Interviewer: How does a nanobody grip a site where greasy helical patches lie among charged side chains and loops? The target is a bacterial phosphotransferase: MSADIWLITGAQASGKSTIADLLARQFERGVHVRGGQFYRWAVRGWVHVGDDAPEEEIVRNLRLRYRLSALSAAEYADADFTTVVQDNIYGQDVAGWLDLVAPRPRYLVVLRPSVDIVSARDAARTTATGKIAYRGDFTPAINDLHVASTPHDLGLWLDTSSQTPEETVANILARQDQARVPTNSNPPRPPAGKGGIGLTGQR

The starting nanobody, numbered sequentially rather than by an antibody scheme, is: QVQLVESGGGLVQAEGSLRLSCLVSGDYYGMIVMGWYRQAPGKQREFVARIAGERIIEYADSVRGRFTISKDNSKKTLYLQMGSLQPEDTAVYYCRLDGYKDYWGQGTQVTVSS

Backbone model:
């Protein structure tokens, strides 16, 4: 019934956007959802990961961005578009994001080129566009460690240091079964009572 | 509310050793990288060592082979064992916890006399 949903993650400057766009173009009905777009619509008041703000506020904004990208992906997938979401989602947040679009068929790809490759790509991008992704003590080495905190038995992990974007997409498609997220990984809920858990003031 | 408290700094002669400790209190979210940084007078703060998870350890080139980072999860403590200390290692040493938000300790002074 629903089309497939892909999550492409990796460090900043790892090539996520290029790979997500090229992958989405391989499908007859393909959509590329840029997770980072959702904070750009907040014209004031948004706090980012790394800001000097209460951690709870940072997490609240981050979870809103995740929810918006997941809702958008679900709507496109339910409309028969294979949807490729690109975002900076790491660690346990990856499983949380994938749960938001369950039980739809879901795929995870983690791009992990070497830190040297990321650093070189970031420097070139800053020269070309003025974008600064790494500030102060937040470095490509730190971001790679955040990527590495993602459970390694989840999804397809690719070292893309020596690959062109086209080669990377070909590898993703050839190894699609390894990217598949199991649909029955949720823990079982306790059995409901005879009347179940109602929606009106019971949860 | 995460708090980081360093201890173990002090005055030591060149070629000496010190062990710094950083006690972590409170709860934190998400992916975590813990590390040590230092700042000498009139210089920018610089990276010294970091650890992610149980096995991913990185050192600045200037300290590799002389310093060892470790942690004890049961004591919620990060350590920096500093050996073969030189006057150039004189600095305030800071503990850092990096996740959705970074946290810093107040620092502990290390002074290496010649």

Designer: It has to cover hydrophobic surface while finding partners for the polar groups it buries. Every structure and outcome here is a computed prediction, not a measurement.

Interviewer: How does the first candidate, with Met31Ser, Arg96Asp and Asp102Tyr, bind compared with the start?

Designer: Far more weakly, by prediction, with no reliable placement. Met31 rests on target His146, while Asp102 has no steady partner. Arg96 hydrogen-bonds to target Asp137's backbone, so an acid there may be repelled, though no mutation is isolated.

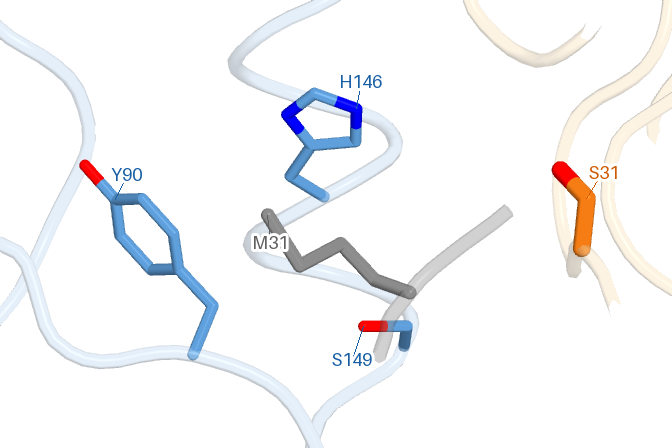
Met31Ser, overlaid on the earlier pose near target Tyr90, His146 and Ser149, with the old side chain gray, the new orange and target residues blue. Throughout, dashed lines are the polar contacts of just the one model drawn; some don't hold up in repeat predictions, and the text doesn't count them.

Interviewer: What does Met34Leu, in CDR1, do to the complex?

Designer: It is predicted to weaken it, leaving the pose uncertain. Met34 has no steady target contact, so the contacts don't explain this.

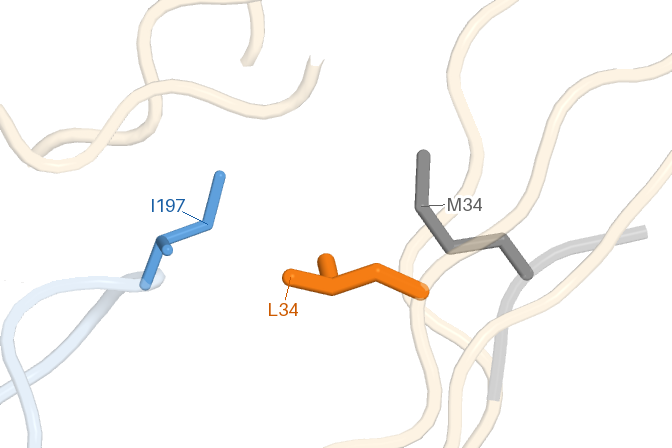
Met34Leu near target Ile197.

Interviewer: What is the impact of Tyr29Phe, Ile32Leu and Ala52Leu?

Designer: Strongly negative in the prediction, with no dependable pose. Tyr29 lies against target Glu55 and Val59, while Ile32 has no steady partner. Ala52 meets target Leu145, where leucine might be too bulky.

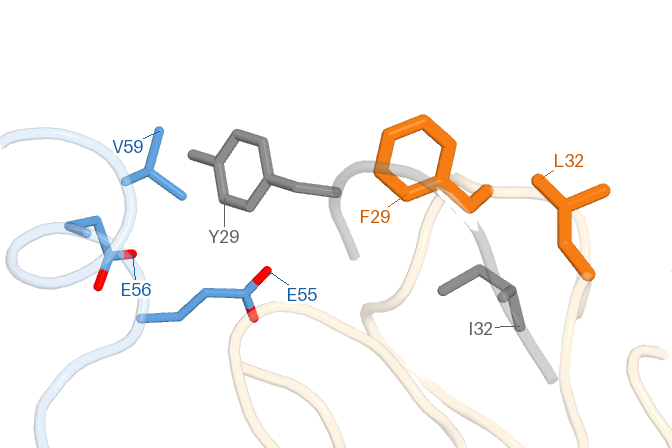
Tyr29Phe and Ile32Leu, overlaid on the earlier pose, with target Glu55, Glu56 and Val59.

Interviewer: Which binds more tightly, Tyr100Gln or the running best?

Designer: The running best, by a wide predicted margin. In CDR3, Tyr100 covers target Val59 and Leu62 and hydrogen-bonds to target Asp93. Glutamine probably cannot replace that ring, and the variant finds no convincing position.

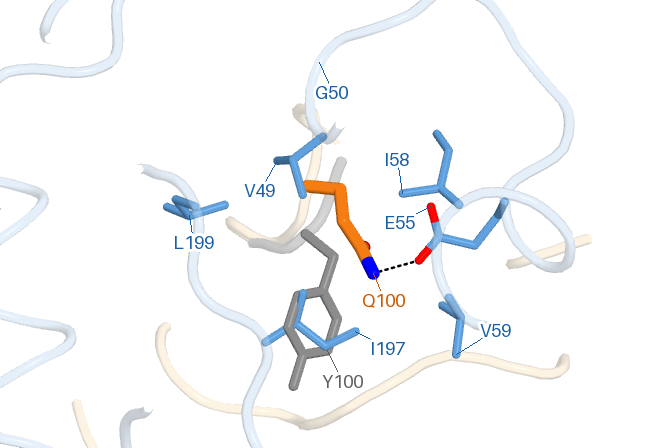
Tyr100Gln with target Gly50, Ile58 and Val59.

Interviewer: How does a candidate with Tyr28Glu, Tyr29Ile and Arg50Tyr bind?

Designer: Much more weakly, as modelled, without a settled pose. Tyr28 grazes target Glu55, which could repel a glutamate. Tyr29's ring also goes, as does Arg50, which lies along target Ile142 and Leu145.

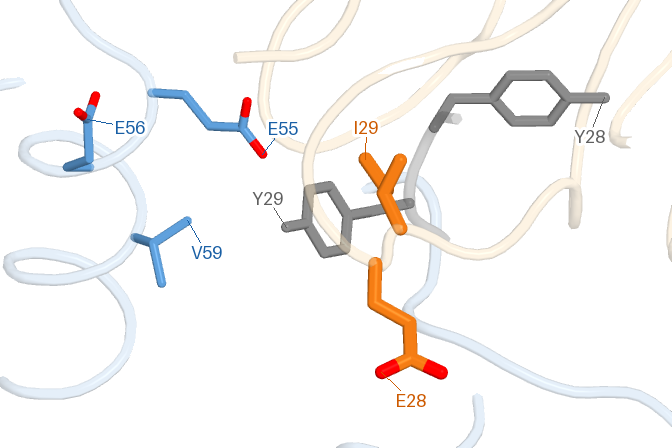
Tyr29Ile and Tyr28Glu with target Glu55, Glu56 and Val59.

Interviewer: What do Arg50Trp, Asp102Ser and Tyr103Pro do to the complex?

Designer: They greatly weaken it in the prediction, leaving its arrangement unclear. Tryptophan may fit the Ile142 patch on the target less well than flexible arginine, and proline cannot make Tyr103's hydrogen bond to target Glu55. Asp102 has no steady contact to lose.

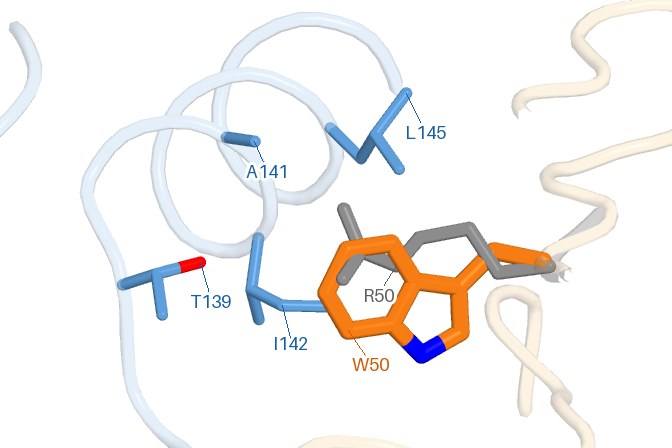
Arg50Trp, overlaid on the earlier pose, with target Ala141, Ile142 and Leu145.

Interviewer: What is the impact of Tyr28Asp, Ala52Leu and Arg96Gln?

Designer: Heavily negative, by prediction, with no trustworthy pose. This puts an acid near target Glu55, adds bulk against target Leu145 and removes a positive charge beside target Asp137. Any could contribute.

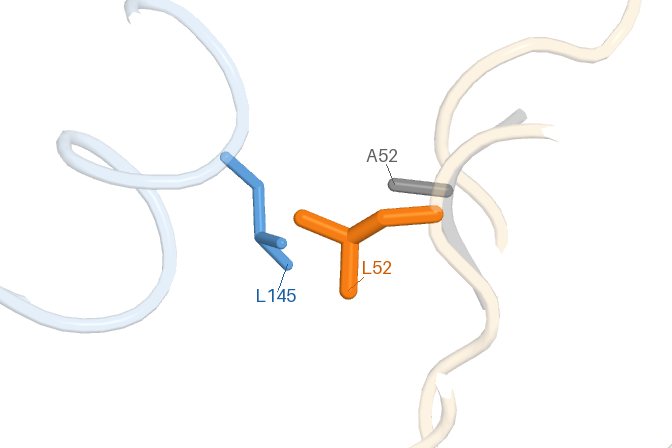
Ala52Leu, overlaid on the earlier pose, with target Leu145.

Interviewer: Which binds more tightly, Lys101Tyr or the running best?

Designer: The running best is predicted far tighter. Lys101 lies against target Ala53 and Ile58 and hydrogen-bonds to Ala53's backbone. Tyrosine gives no reliable pose, perhaps because this acidic stretch suits a slender, positive side chain.

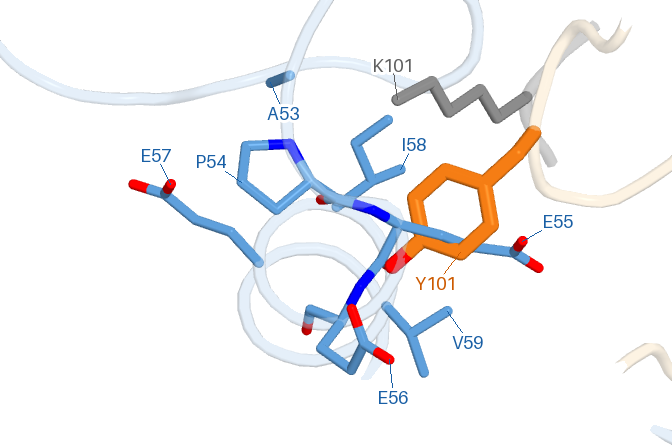
Lys101Tyr, overlaid on the earlier pose, with target Ala53, Glu55 and Ile58.

Interviewer: How does the Ile32Val candidate bind?

Designer: More tightly, by prediction, so it becomes the running best. Neither side chain steadily touches the target. Tyr100 loses its backbone hydrogen bond to target Gly50 and Asp102 nears the like-charged target Asp137, so the contacts don't explain the gain.

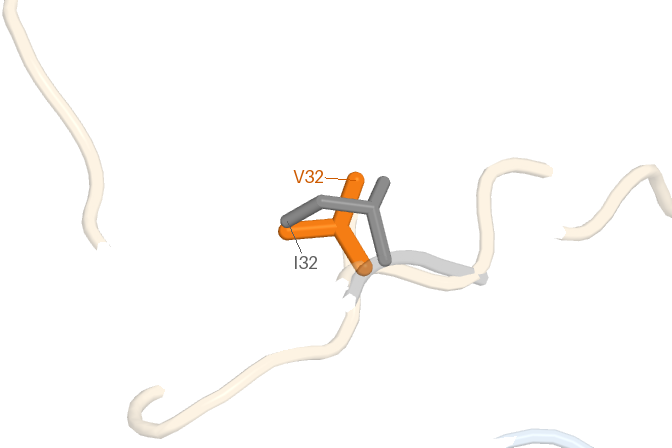
Ile32Val, with no target residue close enough to draw.

Interviewer: What does adding Tyr29His do to the complex?

Designer: It weakens it, as modelled. Histidine adds a hydrogen bond to target Glu55 but gives up tyrosine's contacts with target Glu56 and Arg203. The pose shifts, restoring Tyr100's bond to target Gly50 but costing Lys101 its contact with target Glu55. The lost packing may outweigh the bonds.

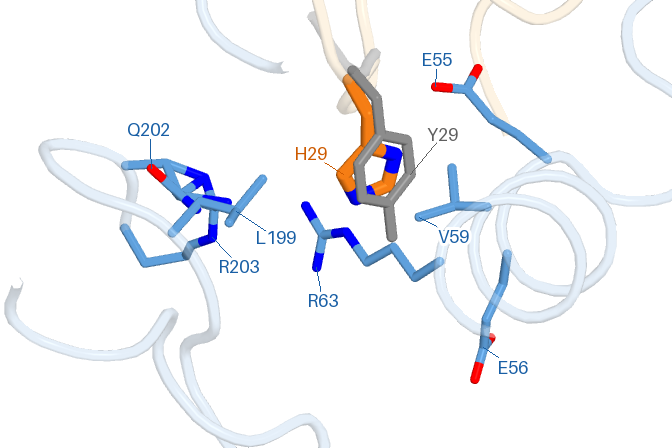
Tyr29His with target Glu55, Glu56, Val59 and Arg203.

Interviewer: What is the impact of Tyr29Lys, Asp98Trp and Tyr100Phe?

Designer: Sharply negative, by prediction, with no clear pose. Besides removing Tyr29's ring, they take away the groups suited to hydrogen bonding from Asp98 to target His146 and from Tyr100 to target Asp93. The costs can't be separated.

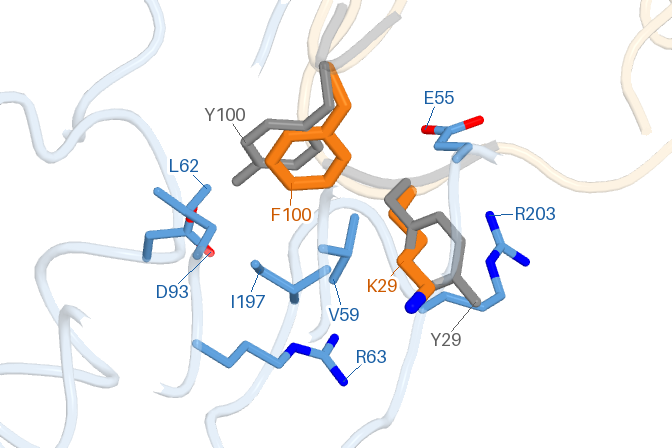
Tyr100Phe and Tyr29Lys, overlaid on the earlier pose, with target Glu55, Val59, Leu62 and Asp93.

Interviewer: Which binds more tightly, the candidate with Tyr29Leu, Gly30Asp and Glu58Leu, or the running best?

Designer: The running best, by far; the prediction cannot place the variant reliably. Tyr29's ring leaves target Glu55 and Val59, and Glu58 is replaced beside target Leu145. Gly30 has no steady contact, but its flexibility may help shape CDR1.

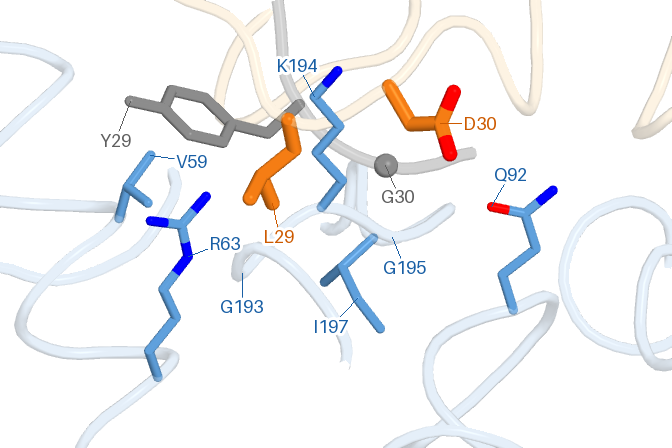
Tyr29Leu and Gly30Asp with target Val59, Arg63 and Ile197.

Interviewer: How does a candidate with Tyr28Ile, Tyr29His and Met31Ser bind?

Designer: Far more tightly, by prediction, making it the running best. Ile28 brushes target Glu55 and Leu199, and His29 hydrogen-bonds to target Glu55. Ser31 trades methionine's contact with target Ser149 for a hydrogen bond to target His146. The pose shifts, and Val33 and Asp98 gain contacts with that histidine. Since Tyr29His alone fares worse, the benefit seems to depend on its companions.

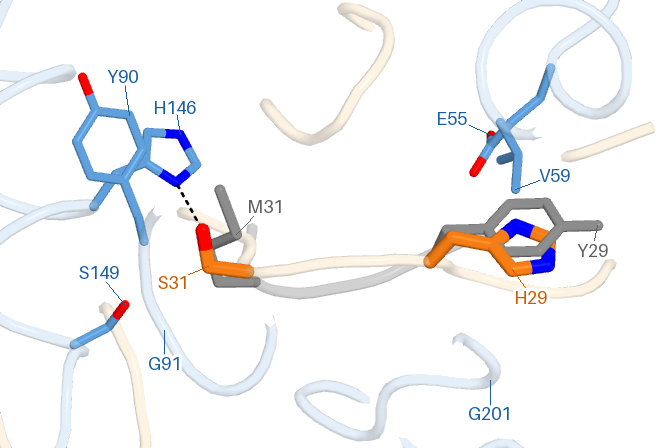
Tyr29His and Met31Ser with target Glu55, Val59, His146 and Ser149.

Interviewer: What does Met34Leu do to this complex?

Designer: Nothing notable is predicted, so it isn't kept. Met34 now touches target Ile197, whereas leucine meets target Leu199, plausibly an even hydrophobic trade. Asn73 also reaches target Leu199, while His29's backbone loses its bond to target Glu55. The earlier penalty appears to depend on context.

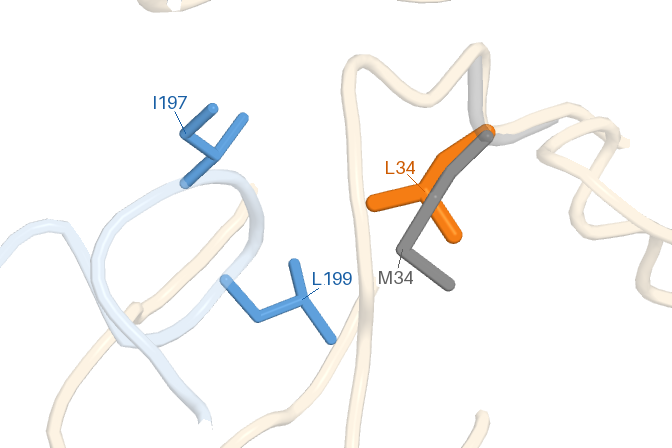
Met34Leu with target Ile197 and Leu199.

Interviewer: What is the impact of Val32Gln?

Designer: Strongly negative, as computed. Valine only skims target His146 and Gly198, and glutamine holds no steady contact. The pose shifts, breaking Arg45's salt bridge to target Asp137 and Lys101's packing against target Ala53 and Glu55. This position may help set the loop's shape.

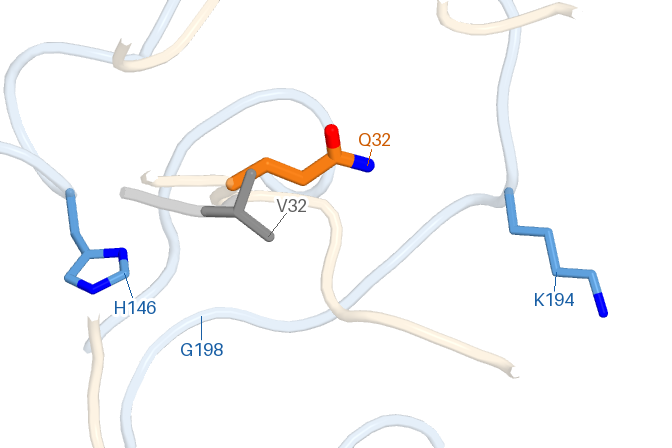
Val32Gln with target His146, Lys194 and Gly198.

Interviewer: Which binds more tightly, the candidate with Met34Leu, Ile57Thr and Asp102Thr, or the running best?

Designer: Neither; they are predicted equivalent, so the running best stays. Leu34 keeps the contact with target Ile197, and position 57 has no steady partner either way. Thr102 removes a like charge near target Asp137, whose salt bridge passes from Arg45 to Arg96. Asp98 loses a hydrogen bond to target His146, so gains and losses may cancel.

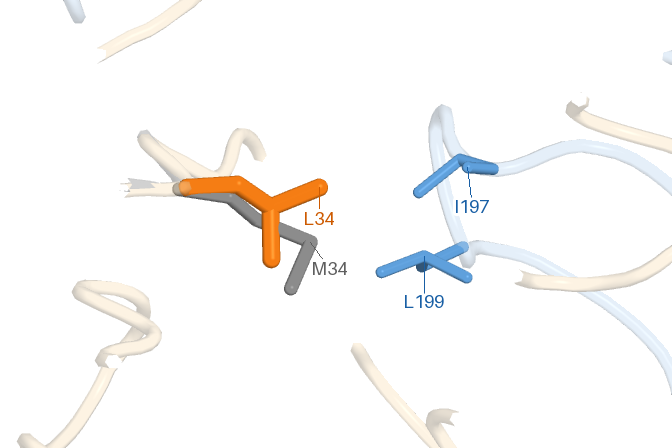
Met34Leu beside target Ile197 and Leu199.

Interviewer: Which design is best overall?

Designer: The one carrying Tyr28Ile, Tyr29His, Met31Ser and Ile32Val, predicted to bind far better than the start: QVQLVESGGGLVQAEGSLRLSCLVSGDIHGSVVMGWYRQAPGKQREFVARIAGERIIEYADSVRGRFTISKDNSKKTLYLQMGSLQPEDTAVYYCRLDGYKDYWGQGTQVTVSS

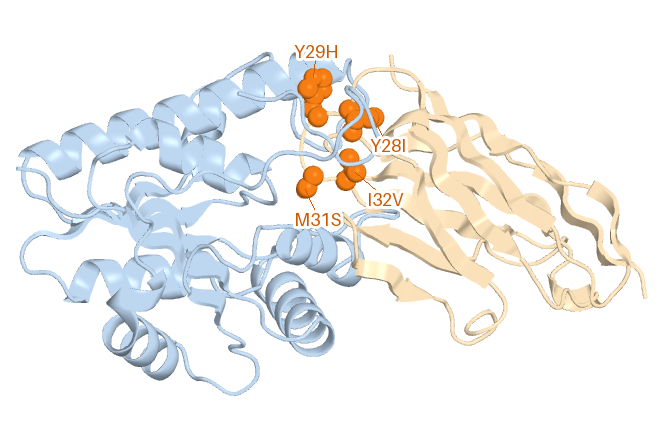
The final complex, with target pale blue, binder pale orange and side chains differing from the start as orange spheres.

Interviewer: What does this target want from a binder?

Designer: The predictions favor tyrosine at binder position 100, covering target Val59 and Leu62 while bonding to Asp93, and lysine at 101 beside target Asp52 and Ala53. They favor Ile28, His29 and Ser31 together, with small, hydrophobic valine at 32. In the best model, binder His29 and Tyr103 bond to target Glu55, and binder Ser31 and Asp98 to target His146. Binder Val33, Arg50 and Ala52 cover target Leu145, while binder Arg45 and Arg96 meet target Asp137.

They argue against glutamine at 32 or 100 and tyrosine at 101. Acids at 28 or 96 and bulk at 52 look risky too, though that evidence comes only from combined mutations.